# Reading a nanobody interface with TusB

The starting design is a 114-residue nanobody directed at TusB, a sulfurtransferase complex subunit from Marinospirillum.

Target: MASLHQLNAQHKLANCLKLLAKTDSLVLIEAAVALAVQADFLQQLPQGVSVFALSSDLQARGLLNNCSPAIQPLSDAEWVAASLEADRVCSW

Starting nanobody: DVQLQESGGGLVQAGGSLRLSCAASGSLLSYNEVGWWRQAPGKEREFVARIFNTGLIDLADSVKGRFTISIDSAENTLALQMNRLKPEDTAVYYCFAGNILKYWGQGTQVTVSS

Folding the sequences together gives this model.
Amino acid sequence: MASLHQLNAQHKLANCLKLLAKTDSLVLIEAAVALAVQADFLQQLPQGVSVFALSSDLQARGLLNNCSPAIQPLSDAEWVAASLEADRVCSW
Amino acid sequence: DVQLQESGGGLVQAGGSLRLSCAASGSLLSYNEVGWWRQAPGKEREFVARIFNTGLIDLADSVKGRFTISIDSAENTLALQMNRLKPEDTAVYYCFAGNILKYWGQGTQVTVSS
Repeated sequence: MASLHQLNAQHKLANCLKLLAKTDSLVLIEAAVALAVQADFLQQLPQGVSVFALSSDLQARGLLNNCSPAIQPLSDAEWVAASLEADRVCSW
Repeated sequence: DVQLQESGGGLVQAGGSLRLSCAASGSLLSYNEVGWWRQAPGKEREFVARIFNTGLIDLADSVKGRFTISIDSAENTLALQMNRLKPEDTAVYYCFAGNILKYWGQGTQVTVSS
């Protein structure tokens, strides 16, 4: 079972972490993309979680070039495709 | 769907080495990340190692300095070189490849005896 978690604000991270399994994927969107440039964000996650950030939201906030190399920029088309393919989508 | 096939597992004495391989039906370089997880009996699946498409390598704390992960682009295989093996490394090792969602192999058994 593959769950995709979508997070749209930094303050919701703590609740998201309660349900985020090690094998799940996390997509940062809207204001939450600011987490992608914070030095200790990834340390808060279970080791091995896959983390993505929406490129359009990063670019709109001037953050695209500062994104951590462990966090993959994601196009809108890729995001839609993943949401359709996932067994579960959890929006925060 | 990508198909992944692990090989190279087996029985080895503590202190020994094994090299795992993972063959993929599609180009490994086209995925955002590729790597290895493992699962011991009665335990949850545990992250071991991954290579991101940026070239960054991420290793679990428990295997740093002992395991090395690599891609052979000519053979389109992912390898895990495991050195100084310990009994606690005993597990089924799963290859994975992921874009946004992960695709898993069938697993290969590694058993490390004292």

Residues are numbered sequentially along each chain, not by an antibody scheme. All structures and outcomes here are model predictions, untested by experiment.

The nanobody meets TusB with three binding loops and its framework. CDR1 rests on the target's strand residues Ser50, Phe52 and Gln72. CDR2 covers the target loops around Gly48 and Pro69, while CDR3 reaches from the strands to the helix bearing target Ala82 and Glu85. Framework residues Trp37 and Phe47 lie against the target loops at Lys22–Thr23 and Gln47–Gly48.

Each mutant is built on the working design, the best so far, and compared with it. Substitutions are always in the nanobody.

## 1. Position 59

Problem: What does Leu59 to Ile do in CDR2?

Solution: The mutant scores level with the working design, so Leu59 stays. Both residues hydrogen-bond to target Gln47 through their own backbone, a contact that needs no particular side chain.

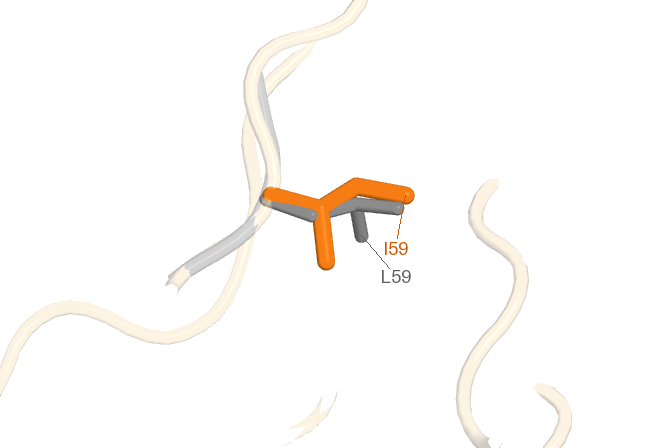
Leu59 to Ile, with the old side chain gray and the new one orange; target residues, blue in these close-ups, are too distant to appear here. Throughout, dashed lines are the polar contacts of just the one model drawn; only those that persist from model to model count as bonds in the text.

## 2. Position 56

Problem: How does Leu56 to Tyr fare in CDR2?

Solution: Predicted affinity holds steady, and leucine is retained. Leucine lies against target Pro69 and Ala70, whereas tyrosine keeps only Pro69. The larger ring appears to fit without adding useful packing.

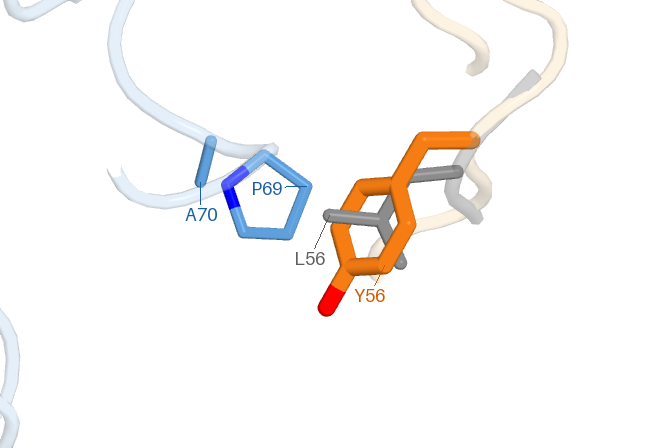
Leu56 to Tyr beside target Pro69 and Ala70.

## 3. Position 103

Problem: What follows from Tyr103 to Phe in CDR3?

Solution: The modelled interaction is about as strong as before, and Tyr103 stays. Removing the hydroxyl removes a hydrogen bond to target Glu85, and phenylalanine finds no lasting contact. That bond seems to contribute little, perhaps because water competes for it.

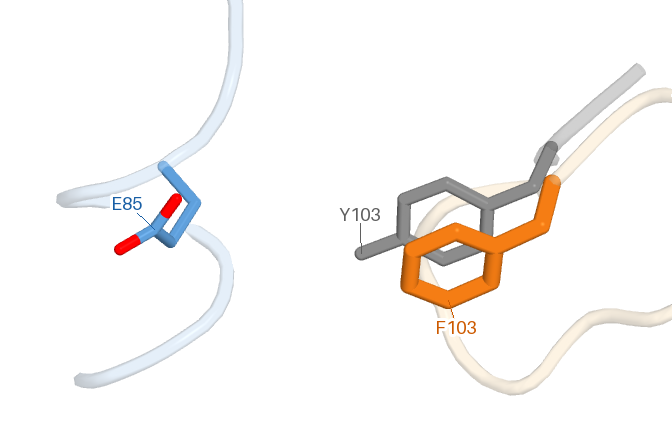
Tyr103 to Phe near target Glu85.

## 4. Position 53

Problem: Does Asn53 to Asp, a new negative charge in CDR2, matter?

Solution: It scores about the same and is not kept. Either residue only grazes target Gln72. Elsewhere, nanobody Asp61 and Lys102 gain hydrogen bonds to target Gln47 and Thr23, respectively, with no evident benefit.

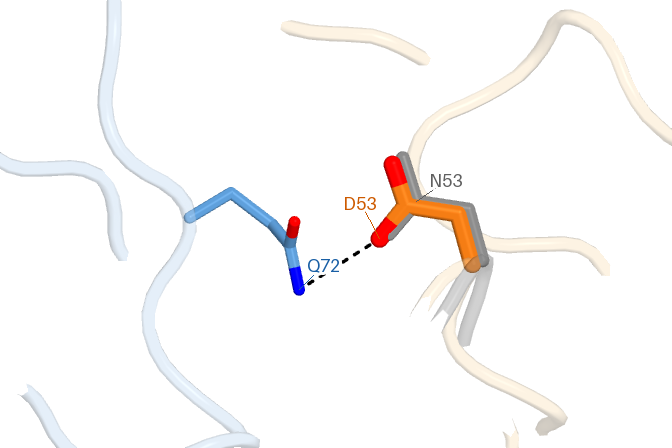
Asn53 to Asp near target Gln72.

## 5. Position 56

Problem: What is the effect of Leu56 to Phe?

Solution: Predicted affinity is essentially unchanged, so leucine remains. Phenylalanine covers target Pro69 and Ala70 just as leucine does, suggesting that either hydrophobic shape serves this small nonpolar patch.

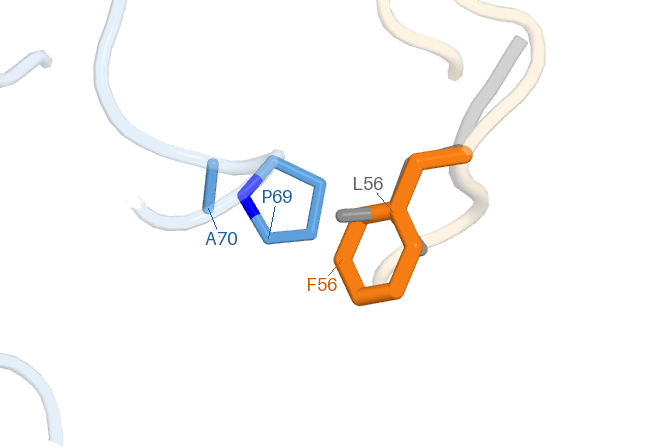
Leu56 to Phe against target Pro69 and Ala70.

## 6. Position 50

Problem: What happens with Arg50 to Ile in CDR2?

Solution: The mutant scores far below the working design and is dropped. Arginine lies against target Gly48 and hydrogen-bonds to the backbone of target Gly48 and Val49. Isoleucine's side chain cannot donate such bonds, which may explain why the model cannot place this mutant reliably.

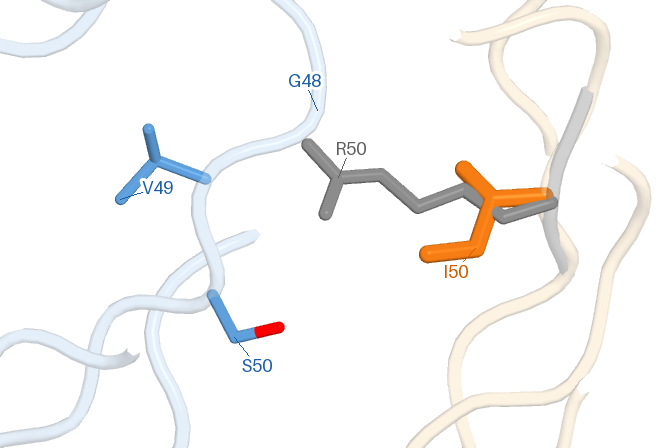
Arg50 to Ile, laid onto the earlier pose, with target Gly48, Val49 and Ser50.

## 7. Positions 58, 99, 100 and 102

Problem: How do Asp58 to Lys, Asn99 to Asp, Ile100 to Leu and Lys102 to Asn act together?

Solution: Predicted affinity falls sharply, and all four are discarded. In the working design, Asp58 and Asn99 only brush the target. Ile100 packs against target Phe52, Leu74 and Ala82 and bonds through its backbone to target Ser25, while Lys102 hydrogen-bonds to target Ser50. The mutant has no dependable pose. Disturbing those CDR3 contacts is a plausible cause, but no single substitution can be blamed.

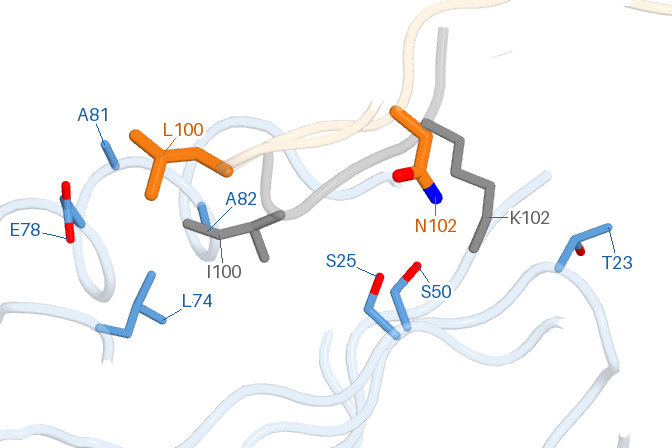
Ile100 to Leu and Lys102 to Asn, with target residues including Ser25, Ser50, Leu74 and Ala82.

## 8. Position 53

Problem: What does Asn53 to Ser bring?

Solution: The modelled interaction hardly changes, and the working design stands. Serine turns a glancing contact with target Gln72 into a hydrogen bond, but a bond at the interface's edge may merely replace one to water.

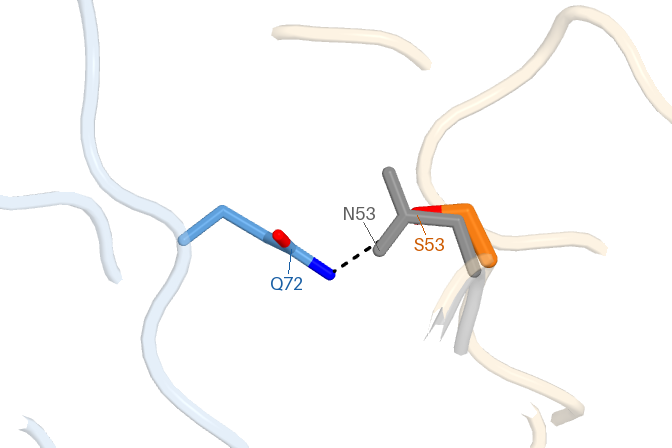
Asn53 to Ser beside target Gln72.

## 9. Position 103

Problem: How does the design respond to Tyr103 to Arg?

Solution: Predicted affinity rises, and this mutant becomes the working design. The hydrogen bond to target Glu85 gives way to a salt bridge. Since tyrosine and phenylalanine score alike, the positive charge facing this acidic helix residue is the likely advantage.

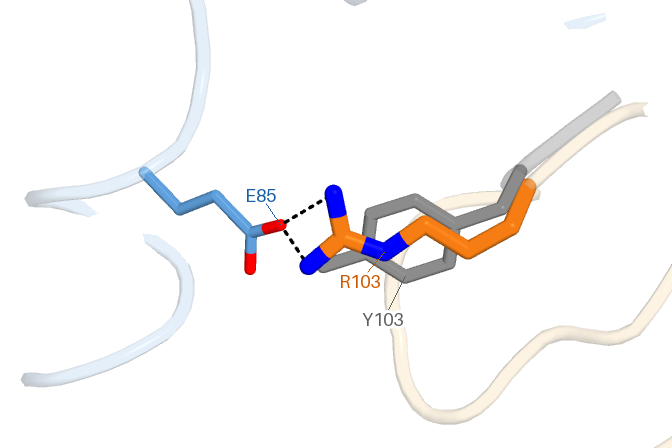
Tyr103 to Arg beside target Glu85.

## 10. Position 50

Problem: What comes of Arg50 to Tyr?

Solution: The modelled interaction gets much weaker, with no trustworthy pose, so Arg50 stays. Tyrosine has one hydroxyl on a rigid ring. It probably cannot reproduce the bonds that arginine's flexible, multi-donor side chain makes to the backbone of target Gly48 and Val49.

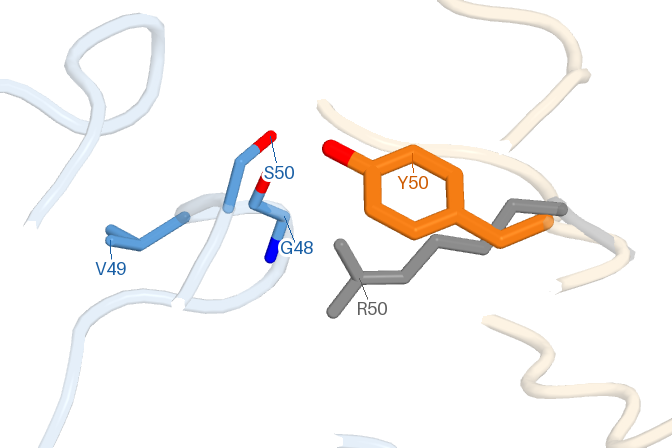
Arg50 to Tyr, laid onto the earlier pose, with target Gly48, Val49 and Ser50.

## 11. Positions 29, 32, 53 and 99

Problem: What is the joint effect of Leu29 to Ser, Asn32 to Phe, Asn53 to Ser and Asn99 to Gly?

Solution: The mutant scores above the working design, and all four substitutions carry forward. In CDR1, Asn32 lies on target Phe52 and Gln72, whereas Phe32 spreads over target Ala70, Ile71 and Gln72. Positions 29 and 53 have no stable contact before or after, and position 99 only skims the target. The ring's packing is a plausible source of the gain, though this mutant alone cannot show that. The gain comes despite losing Arg103's salt bridge and Ile100's backbone bond to target Ser25.

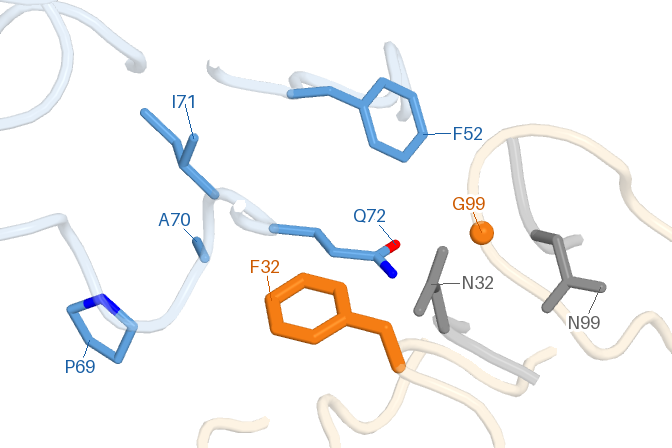
Asn32 to Phe and Asn99 to Gly, with target Phe52 and Pro69 through Gln72.

## 12. Position 100

Problem: What does Ile100 to Val, one carbon smaller, do in CDR3?

Solution: The modelled interaction gets stronger, and Val100 joins the working design. Isoleucine contacts target Leu4, Phe52, Leu74 and Ala82; valine instead sits on the target helix at Glu78, Ala81 and Ala82. Nanobody Lys102 trades target Ser50 for hydrogen bonds to target Ser25 and the Thr23 backbone, and Arg103 regains its salt bridge. The smaller side chain may let the whole loop settle more favorably.

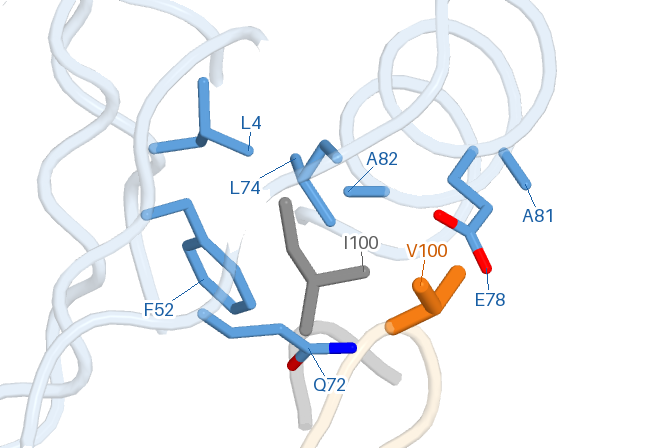
Ile100 to Val among target residues including Phe52, Leu74, Glu78, Ala81 and Ala82.

## 13. Positions 32, 56, 99 and 102

Problem: Where do Phe32 to Ile, Leu56 to Ile, Gly99 to Glu and Lys102 to Val lead?

Solution: Predicted affinity falls steeply, and none is adopted. Ile32 contacts target Phe52 and Gln72, giving up Ala70 and Ile71. Ile56 loses target Ala70, Glu99 only brushes target Phe52, and Val102 cannot make lysine's hydrogen bonds. Nanobody Thr54 also loses its hold on target Pro69. With several contacts gone at once, the cost cannot be divided among the substitutions.

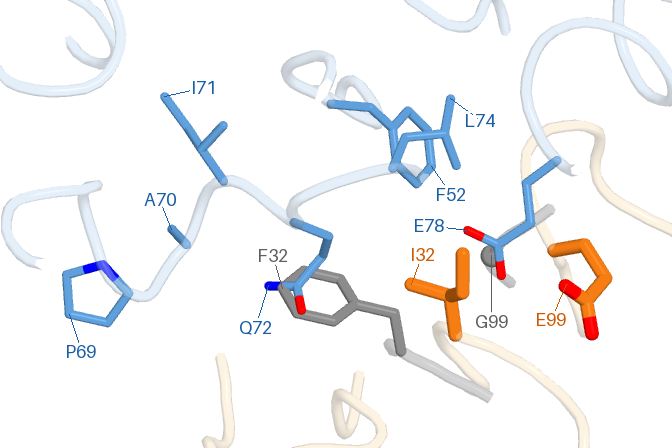
Phe32 to Ile and Gly99 to Glu, with target residues including Phe52, Ala70, Ile71 and Gln72.

## 14. Position 56

Problem: How does Leu56 to Ile behave alone?

Solution: It scores on a par with the working design, which keeps leucine. Isoleucine retains target Pro69 and loses Ala70, as tyrosine does. This substitution by itself is therefore unlikely to explain the previous mutant's fall.

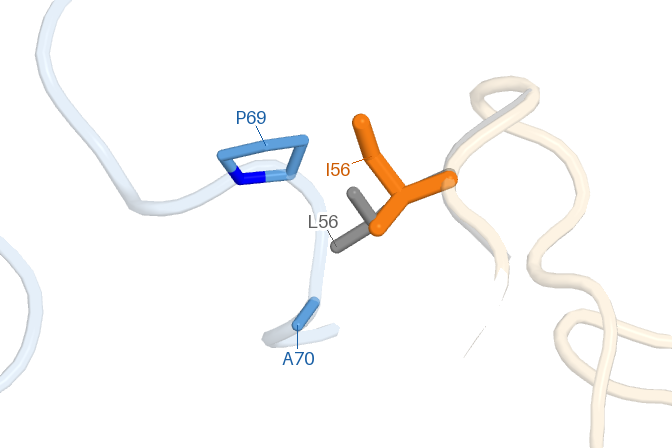
Leu56 to Ile beside target Pro69 and Ala70.

## 15. Position 32

Problem: What does Phe32 to Asn, restoring the starting residue, do?

Solution: The mutant scores far below the working design, so Phe32 stays. Asparagine returns to target Phe52 and Gln72, leaving Ala70 and Ile71. Nanobody Thr54 stops packing against target Pro69, and Val100 shifts from target Glu78 and Ala81 toward the strands. This single substitution shows that Phe32 matters in the present design, probably both for its own packing and for positioning the other loops.

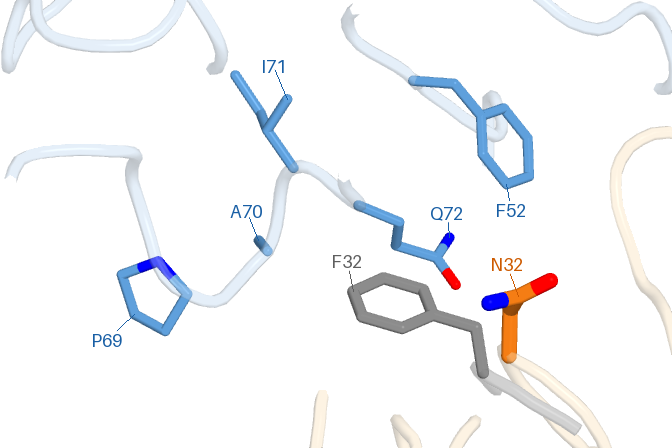
Phe32 to Asn, with target Phe52 and Pro69 through Gln72.

## 16. Position 101

Problem: What results from Leu101 to Glu in CDR3?

Solution: Predicted affinity barely moves, and Leu101 is retained. Glutamate lies against target Glu85 as leucine does, but brings two negative charges close together. The contacts do not explain why this carries no clear penalty.

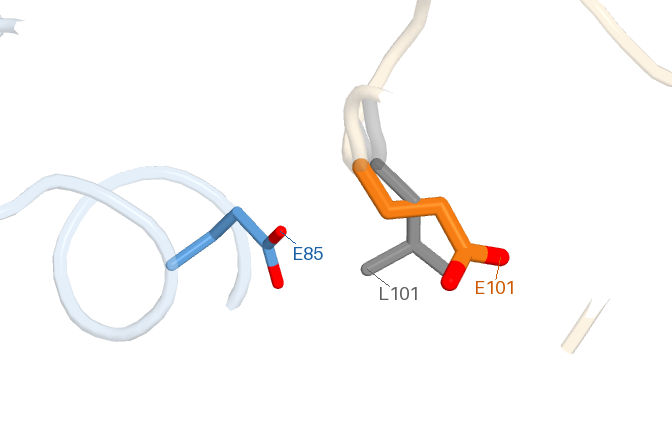
Leu101 to Glu beside target Glu85.

## 17. Position 50

Problem: What does the charge reversal Arg50 to Glu do?

Solution: The modelled interaction gets far weaker, and Arg50 remains. Glutamate makes no lasting target contact; its carboxylate cannot donate hydrogen bonds to the backbone of target Gly48 and Val49. CDR3 also loses contacts with target Thr23, Glu78 and Ala81. Together with the isoleucine and tyrosine mutants, this suggests that arginine anchors the pose.

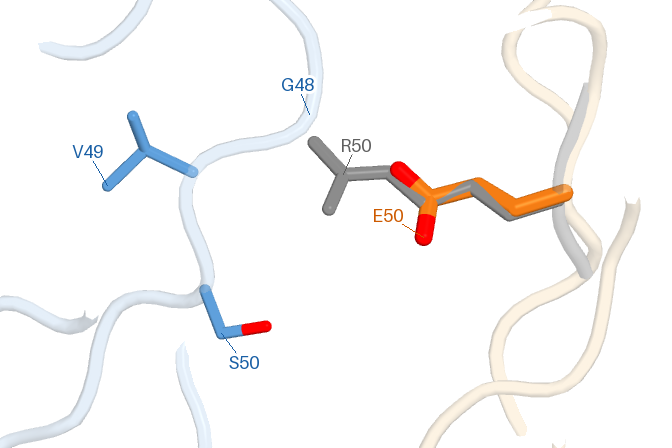
Arg50 to Glu near target Gly48, Val49 and Ser50.

## 18. Position 101

Problem: How does Leu101 to Gln compare?

Solution: The two score about equally, leaving the working design as it is. Glutamine also rests against target Glu85. Nonpolar, acidic and neutral polar side chains all fit here, suggesting that this contact demands little chemically.

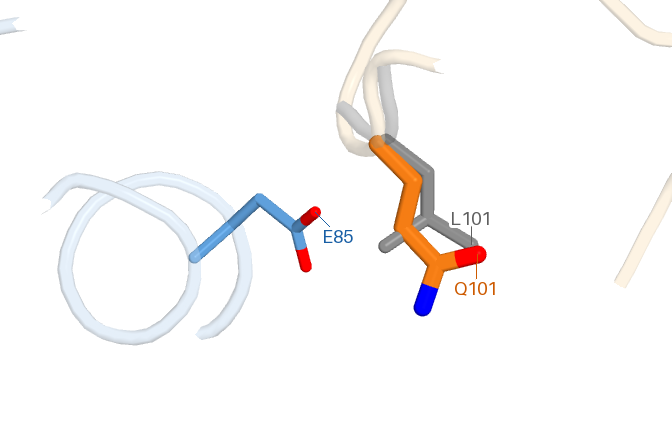
Leu101 to Gln beside target Glu85.

## 19. Position 100

Problem: What is the outcome of Val100 to Arg?

Solution: Predicted affinity falls, and valine stays. Arginine keeps target Ala82, gains Phe52 and forms a salt bridge with Glu85, but gives up packing on Glu78 and Ala81. Meanwhile nanobody Arg103 loses its own bridge to that Glu85, and Lys102 swaps target Thr23 and Ser25 for Ser50. The new bridge seems only to replace an existing one, at the expense of valine's compact fit.

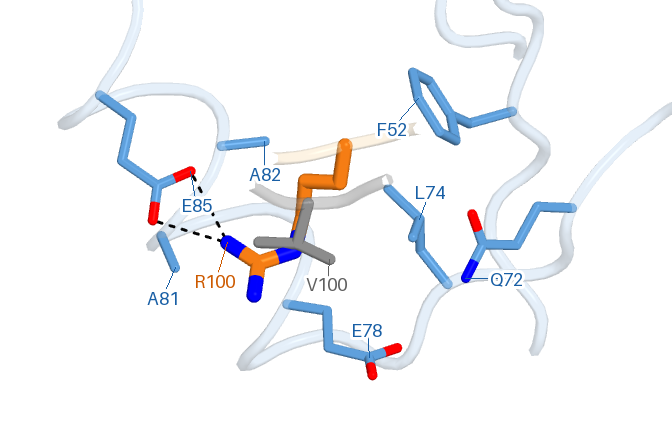
Val100 to Arg among target residues including Phe52, Glu78, Ala81, Ala82 and Glu85.

## The final design and what TusB asks for

The best design overall is mutant 12, which scores far above the start and has a confidently predicted interface. It carries Leu29 to Ser, Asn32 to Phe, Asn53 to Ser, Asn99 to Gly, Ile100 to Val and Tyr103 to Arg.

Final nanobody: DVQLQESGGGLVQAGGSLRLSCAASGSLSSYFEVGWWRQAPGKEREFVARIFSTGLIDLADSVKGRFTISIDSAENTLALQMNRLKPEDTAVYYCFAGGVLKRWGQGTQVTVSS

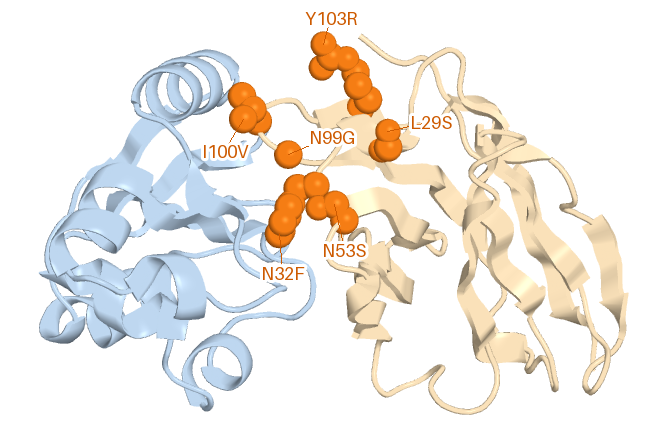
The final complex, with the target pale blue, the nanobody pale orange and the side chains that differ from the start as orange spheres.

The predictions favor a nanobody with arginine at 50, bonding to the backbone of target Gly48 and Val49, and phenylalanine at 32, covering target Ala70 through Gln72. In CDR3 they favor a small hydrophobic valine at 100 against the target helix and a positive arginine at 103 facing target Glu85. Lys102, which bonds to target Thr23 and Ser25, looks worth keeping, although it is never changed alone. Nanobody Glu33, Trp37, Phe47, Phe52 and Thr54 also contact the target, but their alternatives are unexplored.

Nanobody positions 53, 56, 59 and 101 tolerate the single substitutions tried, with no predicted gain. The predictions argue against replacing Arg50, shrinking Phe32 to asparagine, or putting a long charged side chain at 100, where a new salt bridge comes at the cost of the contacts around it.